The target was an aminopeptidase P family N-terminal domain-containing protein from Bacillaceae, or possibly one domain of it: MMYELQKKNLSKAVELLKKEHIDLWLIFTSEGSDPSLTYVTGVETVGPGAFLITRKGEKLVICSTIDAQDIRECNLFDDVRTYQGDLEEVLKGTIAELNPTKIAVNYSEEHPIADGLTVGRFRWLQEMLIPIYKGEFVSSENVLLRLQLSEQETAL

The starting design was a 90-residue minibinder: SLYRPGMDATELAKAMVEVFGGKGGDVDVDSPEVRRAMDENLDLMMADNGLGLPPNPPEALRDEEEARFNRLLEASRQKLARHIRELSAQ

Here is the predicted structure of the unmutated complex.
């Protein structure tokens, strides 16, 4: 059906998070700039957004009120939350609610597919989360490389 | 304007159908009147989402900032138009 590839990828991502002992995979991007987004959603976003996939299988999105209904219509996500001028508050509250101890983010010195989180946004994210998150940030590369490989094997 | 803080694109689309829809509920999203209303309301919605055009961009970046804003406005317009079409003809 529509977004069948993304549905498969999200299910595989949850399995990989369990294997890697990662509590939360956080994709934070704007205007669809992160190259990994094609694996998790088929919808172009106008504003900044956060995609949150947990090892428990929860799939949450934080997005603008312009993007929200398009994201809901994908039927890929369990919870779609919106912001208006309060993205930081909504994201911080959501992460506190999930209470992770290890977050994977899209940074990688080795693999561009896993390096969609810009340094500036990564610094912002780390500073913003200081009051509520004392855990580790790790690269998402082991998740994304396995998703990329899985798609290549299917395409053969 | 029809937009109110807190509205999402579907709520705005519904308001536009109520104002511009005739007895059949049909809205021509390509008419100049409707497009003007769409742009006016999207300017407000985009600003509330932090996507407005910066008031004083660095001179060297002015054309780039305007081009970015126009791309985002066009993308938002197409999303809103889709919602209007889905609601109108019901």
């Amino acid at each position: 059906m529509m977004y069948e590839l993304q549905k498969k990828n999200l299910s595989k991502a949850v399995e990989l998070l369990k294997k890697e002992h990662i509590d939360l995979w956080l994709i934070f991007t704007s205007e669809g700039s992160d190259p990994s987004l094609t694996y998790v959603t088929g919808v172009e976003t106008v504003g900044p957004g956060a995609f949150l996939i947990t090892r428990k299988g929860e799939k949450l999105v934080i997005c603008s009120t312009i993007d929200a209904q398009d994201i809901r219509e994908c039927n890929l996500f369990d919870d779609v939350r919106t912001y208006q001028g309060d993205l930081e508050e909504v994201l911080k509250g959501t992460i506190a609610e999930l209470n992770p101890t290890k977050i994977a983010v899209n940074y990688s010195e080795e693999h561009p597919i896993a390096d969609g989180l810009t340094v500036g946004r990564f610094r912002w994210l780390q500073e913003m989360l200081i009051p509520i998150y004392k855990g580790e940030f790790v690269s998402s590369e082991n998740v994304l490389l396995r998703l990329q490989l899985s798609e290549q094997e299917t395409a053969l | 304007s029809l937009y109110r803080p807190g509205m999402d694109a579907t709520e705005l689309a519904k308001a536009m159908v109520e104002v511009f829809g005739g007895k059949g509920g049909d809205v021509d999203v390509d008419s100049p009147e409707v497009r003007r209303a769409m742009d006016e309301n999207l300017d407000l919605m985009m600003a509330d989402n932090g996507l407005g055009l910066p008031p004083n961009p660095p001179e060297a970046l002015r054309d780039e900032e305007e081009a970015r804003f126009n791309r985002l406005l066009e993308a938002s317009r197409q999303k809103l138009a889709r919602h209007i079409r889905e609601l109108s003809a019901q």

The site centred on the target's Ser64–Thr65–Ile66 loop and the helix after it, with Val46 and Gly47 in one neighbouring loop and Gln84 and Gly85 in another. The binder's Met7, Ala9 and Asn49 hydrogen-bonded to Thr65, while its Met45, Leu51 and Leu72 covered the nonpolar surface around Ile66 and Val46. From helix 3 of the binder, Arg68, Lys79 and Arg82 reached the target's acidic residues Glu31, Asp67 and Asp70. All the structures and binding outcomes here were computed, and none was measured.

The first mutant carried R36K, and predicted binding to the target stayed put. Neither arginine nor lysine made a lasting contact with the target from this position in helix 2, and the substitution preserved the positive charge. The binder's Lys79 stopped packing against the target's Asp70, at no evident cost. The starting design remained the parent sequence, meaning the best design so far, on which each new mutant was built.

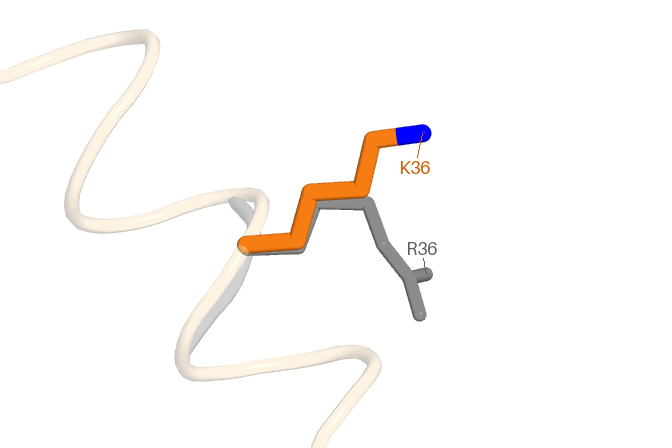
R36K, with no target residue near enough to draw; close-ups show the old side chain in gray, the new one in orange and any target residues in blue. Dashes in these pictures mark polar contacts in a single prediction; the text follows the consensus of the predictions, so the two can differ.

Predicted binding after S76V was worse than that of the parent sequence. Ser76, in helix 3, only grazed the target's Val46 and Ile66, whereas valine packed against both, and the binder's Met45 and Asn49 gained packing on the target's Thr65 and Ile66, respectively. However, the binder lost the hydrogen bond from its Tyr3 to Gln84 and the salt bridge from its Asp8 to Arg72. The branched side chain may have shifted how the binder sat, costing more than the added nonpolar contact returned.

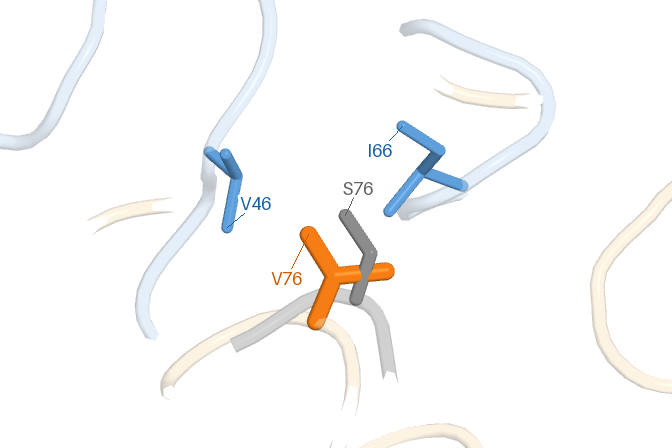
S76V, with the target's Val46 and Ile66.

With Y3N, the modelled complex was likely no different in strength from that of the parent sequence. Tyr3, in the binder's N-terminal loop, had hydrogen-bonded to the target's Gln84, and the shorter asparagine held no stable contact. That hydrogen bond therefore seemed to be worth little on its own, as is common when water can satisfy both partners.

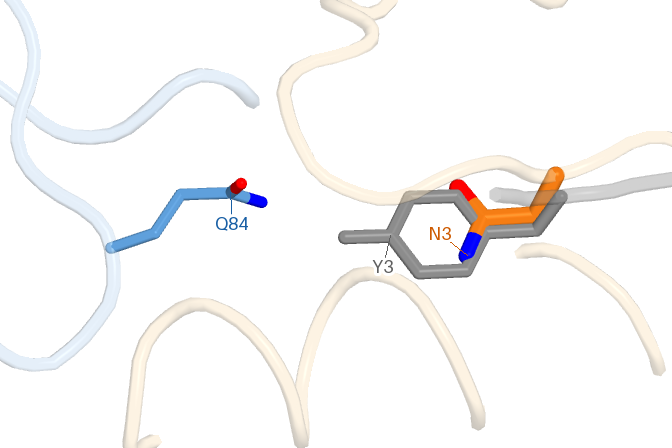
Y3N, with the target's Gln84.

When L51E was made, predicted binding went down sharply. Leu51, in the loop after helix 2, had lain against the target's Val46 and Gly47. Glutamate left them, touching the target's Pro48 and hydrogen-bonding to its Tyr83 instead. The binder also lost the bonds from Tyr3 and Gly6 to the target's Gln84 and the packing of Asn49 on the target's Ser64, although helix 3 gained some packing. Putting a carboxylate beside a nonpolar patch probably carried a desolvation cost that the new hydrogen bond could not repay.

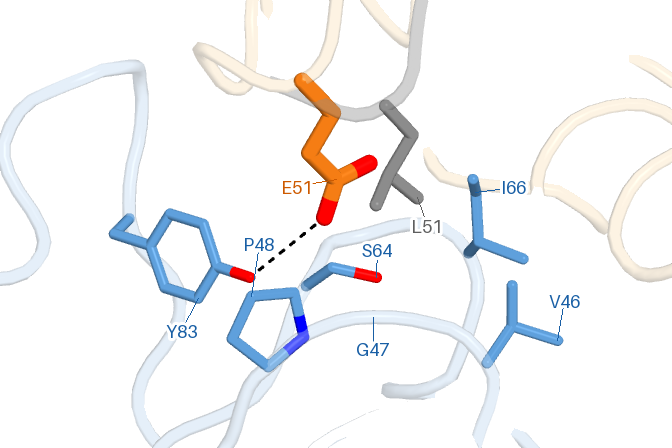
L51E, with the target's Val46, Gly47, Pro48, Ser64, Ile66 and Tyr83.

Binding after A9E was computed to be worse than that of the parent sequence. At the start of helix 1, glutamate kept alanine's main-chain hydrogen bond with the target's Thr65 and added packing on its Ile66. The binder's Thr10 gained a hydrogen bond to the target's Gln69 and its Met45 packed on Thr65, but its Met7 lost the backbone bond to Thr65. These contacts did not clearly account for the drop, though a long, charged side chain may have been hard to accommodate where the two backbones met.

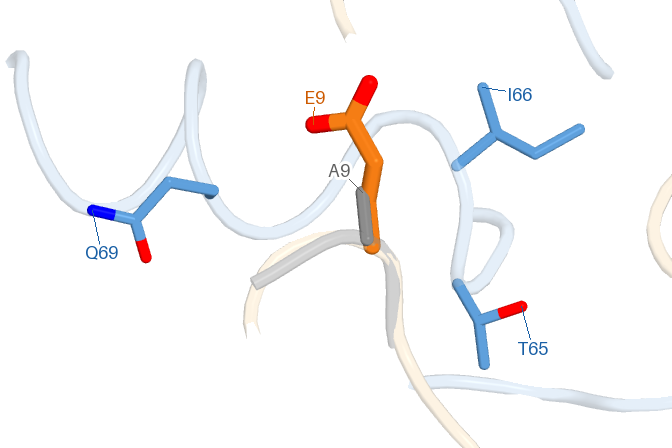
A9E, with the target's Thr65, Ile66 and Gln69.

The complex bearing R4P was predicted to be looser than that of the parent sequence. Neither residue engaged the target steadily, so the effect was presumably indirect. In the same loop, Tyr3 and Met7 lost their hydrogen bonds to the target's Gln84 and Thr65, and farther along the binder Leu51 came off the target's Val46. Proline restricts the backbone and may have bent the loop away from its binding conformation.

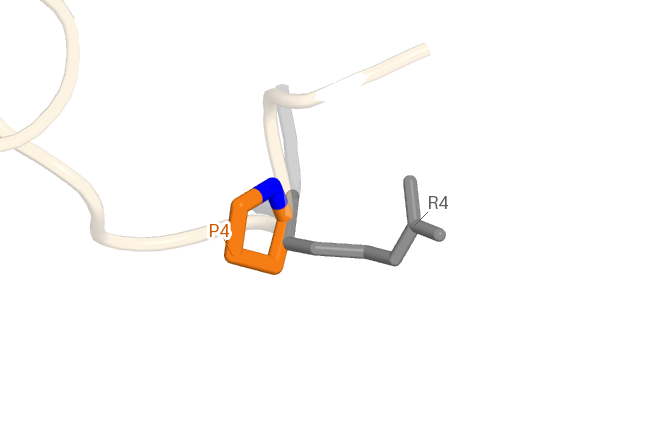
R4P, with no target residue close enough to be shown.

Making N49F lowered predicted binding. Asn49, in helix 2, had rested on the target's Ser64 and hydrogen-bonded to both the backbone and the side chain of its Thr65. Phenylalanine packed against the target's Ser64, Ile66 and Tyr83 but could make neither bond, and the binder's Leu51 lost touch with the target's Gly47. Well-placed polar groups apparently mattered more here than a larger contact surface.

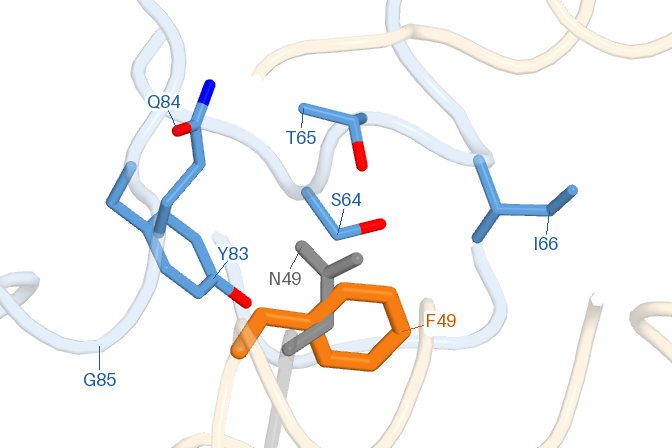
N49F, with the target's Ser64, Thr65, Ile66, Tyr83, Gln84 and Gly85.

Expected binding after A9S was on par with that of the parent sequence. Serine preserved the main-chain bond with the target's Thr65, and the binder's Met45 and Arg68 picked up packing on the target's Thr65 and Glu31, respectively, without a clear benefit. Taken with A9E, this suggested that position 9 accepted a small side chain, even a polar one, more readily than a long acidic one.

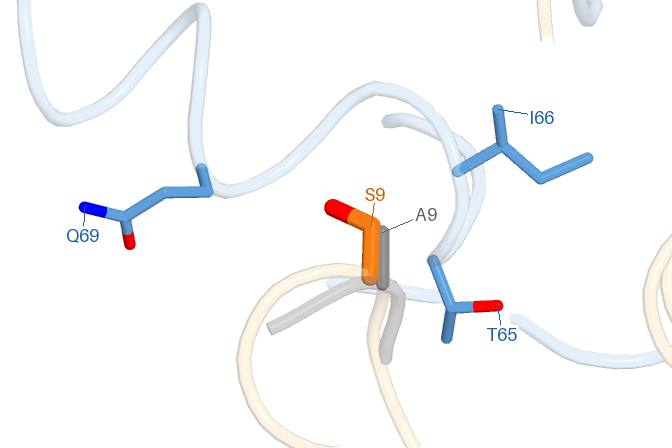
A9S, with the target's Thr65, Ile66 and Gln69.

The modelled complex with L51Y was likely looser than with the parent sequence. Tyrosine kept leucine's contacts with the target's Val46 and Gly47, extended to Pro48, Ser64 and Ile66, and hydrogen-bonded to Ser64 and the Gly47 backbone. Helix 3 gained packing too, but the binder's Met7 lost its bond to the target's Thr65 and its Lys79 no longer packed on Asp70. The larger ring may have made room for itself at the expense of the fit elsewhere. Both replacements of Leu51 thus added hydrogen bonds and still fared worse.

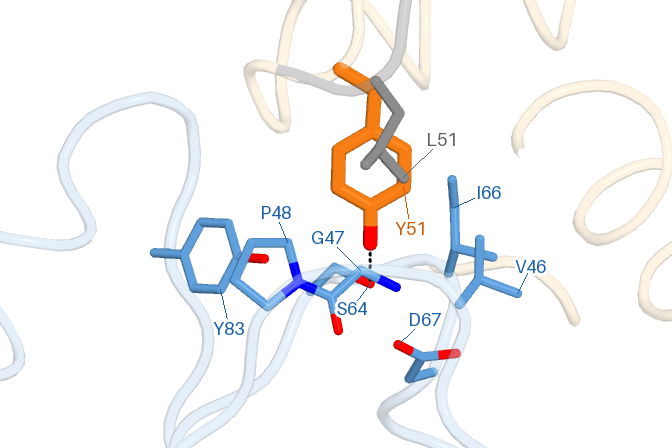
L51Y, with the target's Val46, Gly47, Pro48, Ser64, Ile66, Asp67 and Tyr83.

With D8F in the binder, predicted binding held level. Asp8, just before helix 1, had packed on the target's Thr65 and formed a salt bridge with its Arg72. Phenylalanine gave up the charge pair and lay against the target's Thr65, Ala68, Arg72 and Thr82. This broader packing may have offset both the salt bridge and the contacts lost elsewhere by the binder's Tyr3, Leu51 and Lys79. The starting design was still the parent sequence.

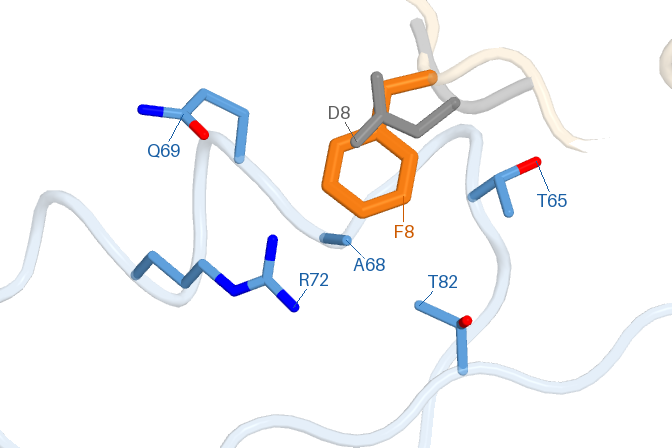
D8F, with the target's Thr65, Ala68, Gln69, Arg72 and Thr82.

Predicted binding after T10N was better than that of the parent sequence. Thr10, in helix 1, had scarcely reached the target's Gln69, whereas asparagine packed against it, and no other contact changed. Asparagine extends farther from the backbone than threonine, so the gain plausibly came from closing a small gap. This mutant became the parent sequence.

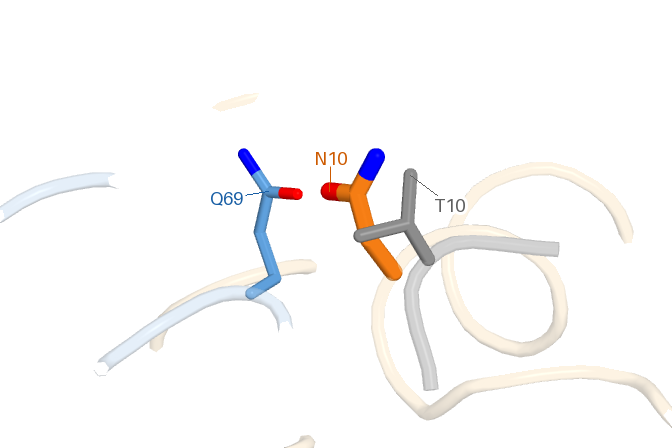
T10N, with the target's Gln69.

The complex with L44P added was predicted to be about as tight as that of the new parent sequence. Neither leucine nor proline had a persistent target contact from this position in helix 2, and the only loss was the packing of the binder's Lys79 on the target's Asp70. Proline usually strains a helix, but no penalty was apparent at the interface. The substitution was not kept.

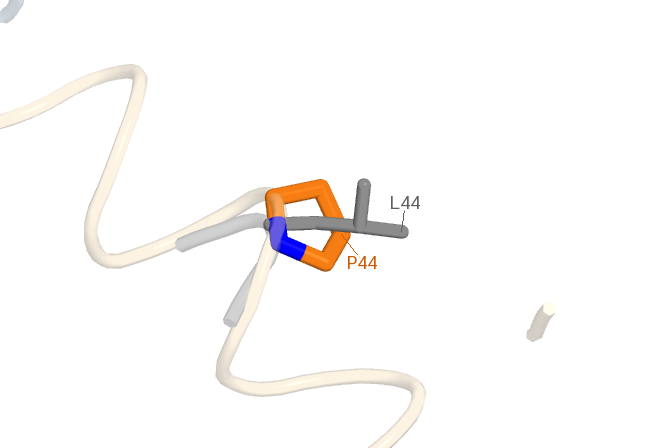
L44P, with no target residue within drawing range.

When N10Y was made, predicted binding went up. Like asparagine, tyrosine packed on the target's Gln69, while the binder lost the Met7 backbone bond to the target's Thr65 and a hydrogen bond from its His83 to the target's Asp70. The contacts alone did not explain the gain, but an aromatic ring could offer the glutamine a broader, flatter surface, which would fit the progression from threonine to asparagine to tyrosine. The Tyr10 mutant became the parent sequence.

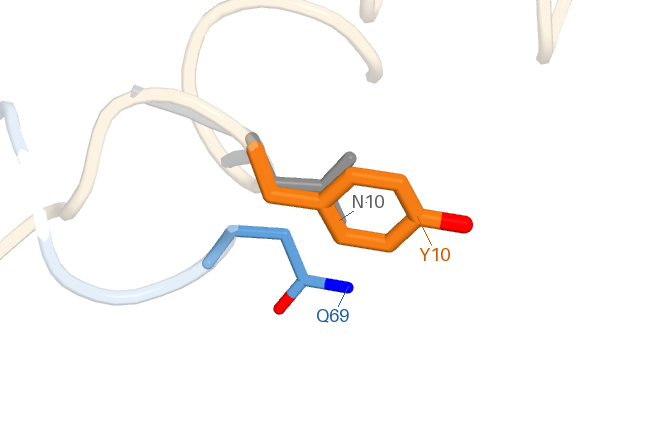
N10Y, with the target's Gln69.

Computed binding after F20Y was comparable to that of the parent sequence. Neither ring made sustained contact with the target from this part of helix 1, so the added hydroxyl presumably had no partner across the interface. Phe20 was retained.

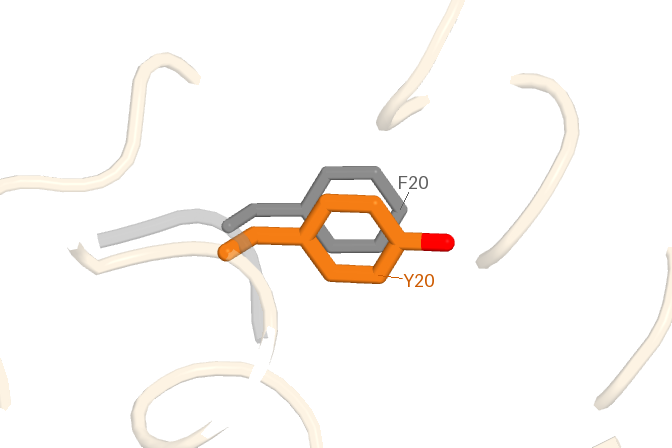
F20Y, with no target residue near enough to appear.

The modelled complex bearing P32E was likely neither tighter nor looser than that of the parent sequence. Position 32, in helix 2, did not engage the target with either side chain, and the new charge altered no contacts elsewhere. Pro32 stayed.

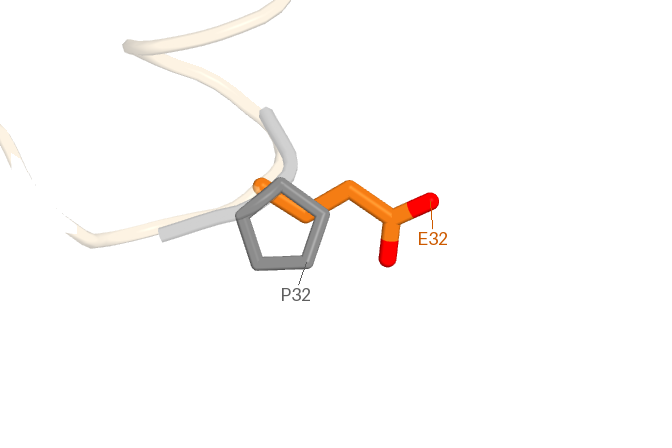
P32E, with no target residue close enough to draw.

Making D8E left predicted binding about where it was. Glutamate kept aspartate's packing on the target's Thr65 and the salt bridge with its Arg72, and the extra length also brought it against the target's Ala68. Together with D8F, this suggested a tolerant position where charge pairing and broader packing served about equally. The substitution was not carried forward.

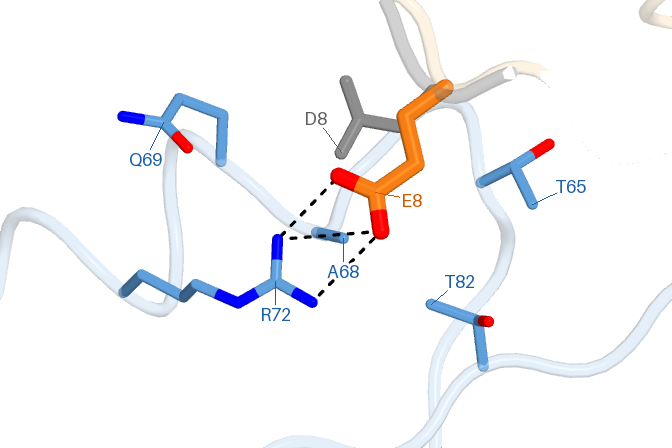
D8E, with the target's Thr65, Ala68, Gln69, Arg72 and Thr82.

The best design overall differed from the start only by T10Y, reached through T10N and then N10Y. It was predicted to bind better than the starting design, and its interface was modelled with confidence.

Its sequence was: SLYRPGMDAYELAKAMVEVFGGKGGDVDVDSPEVRRAMDENLDLMMADNGLGLPPNPPEALRDEEEARFNRLLEASRQKLARHIRELSAQ

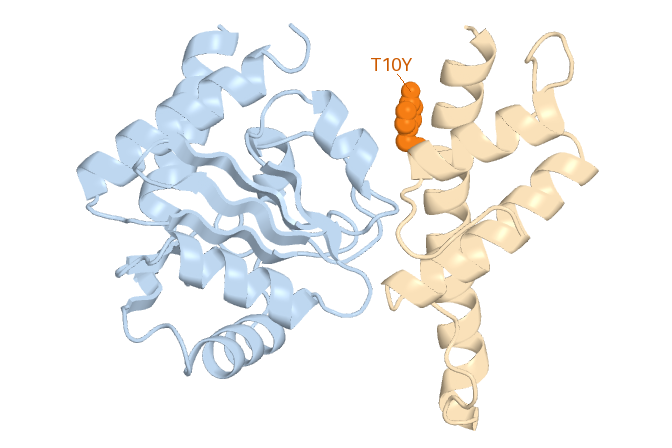
The whole final complex, with the target in pale blue, the binder in pale orange and the side chain changed by T10Y as orange spheres.

The predictions favored a binder that met the target's Thr65 with hydrogen bonds and covered the adjoining Val46 and Ile66 with nonpolar side chains. On the binder, that meant asparagine at 49, a small residue such as alanine or serine at 9, and leucine at 51. Position 10 gave the only gains, with tyrosine against the target's Gln69 the best of the residues tried, while position 8 accepted either an acid or phenylalanine beside the target's Arg72. The binder's Met45 and Leu72 supplied further packing, and its Arg68, Lys79 and Arg82 paired with the target's Glu31, Asp67 and Asp70, although no mutant tested these positions.

The predictions disfavored glutamate at binder position 51 most of all, and also tyrosine there, phenylalanine at 49, glutamate at 9, valine at 76 and proline at 4. Most of these added local contacts while others were lost, so extra contact with this target was not by itself a sign of better predicted binding.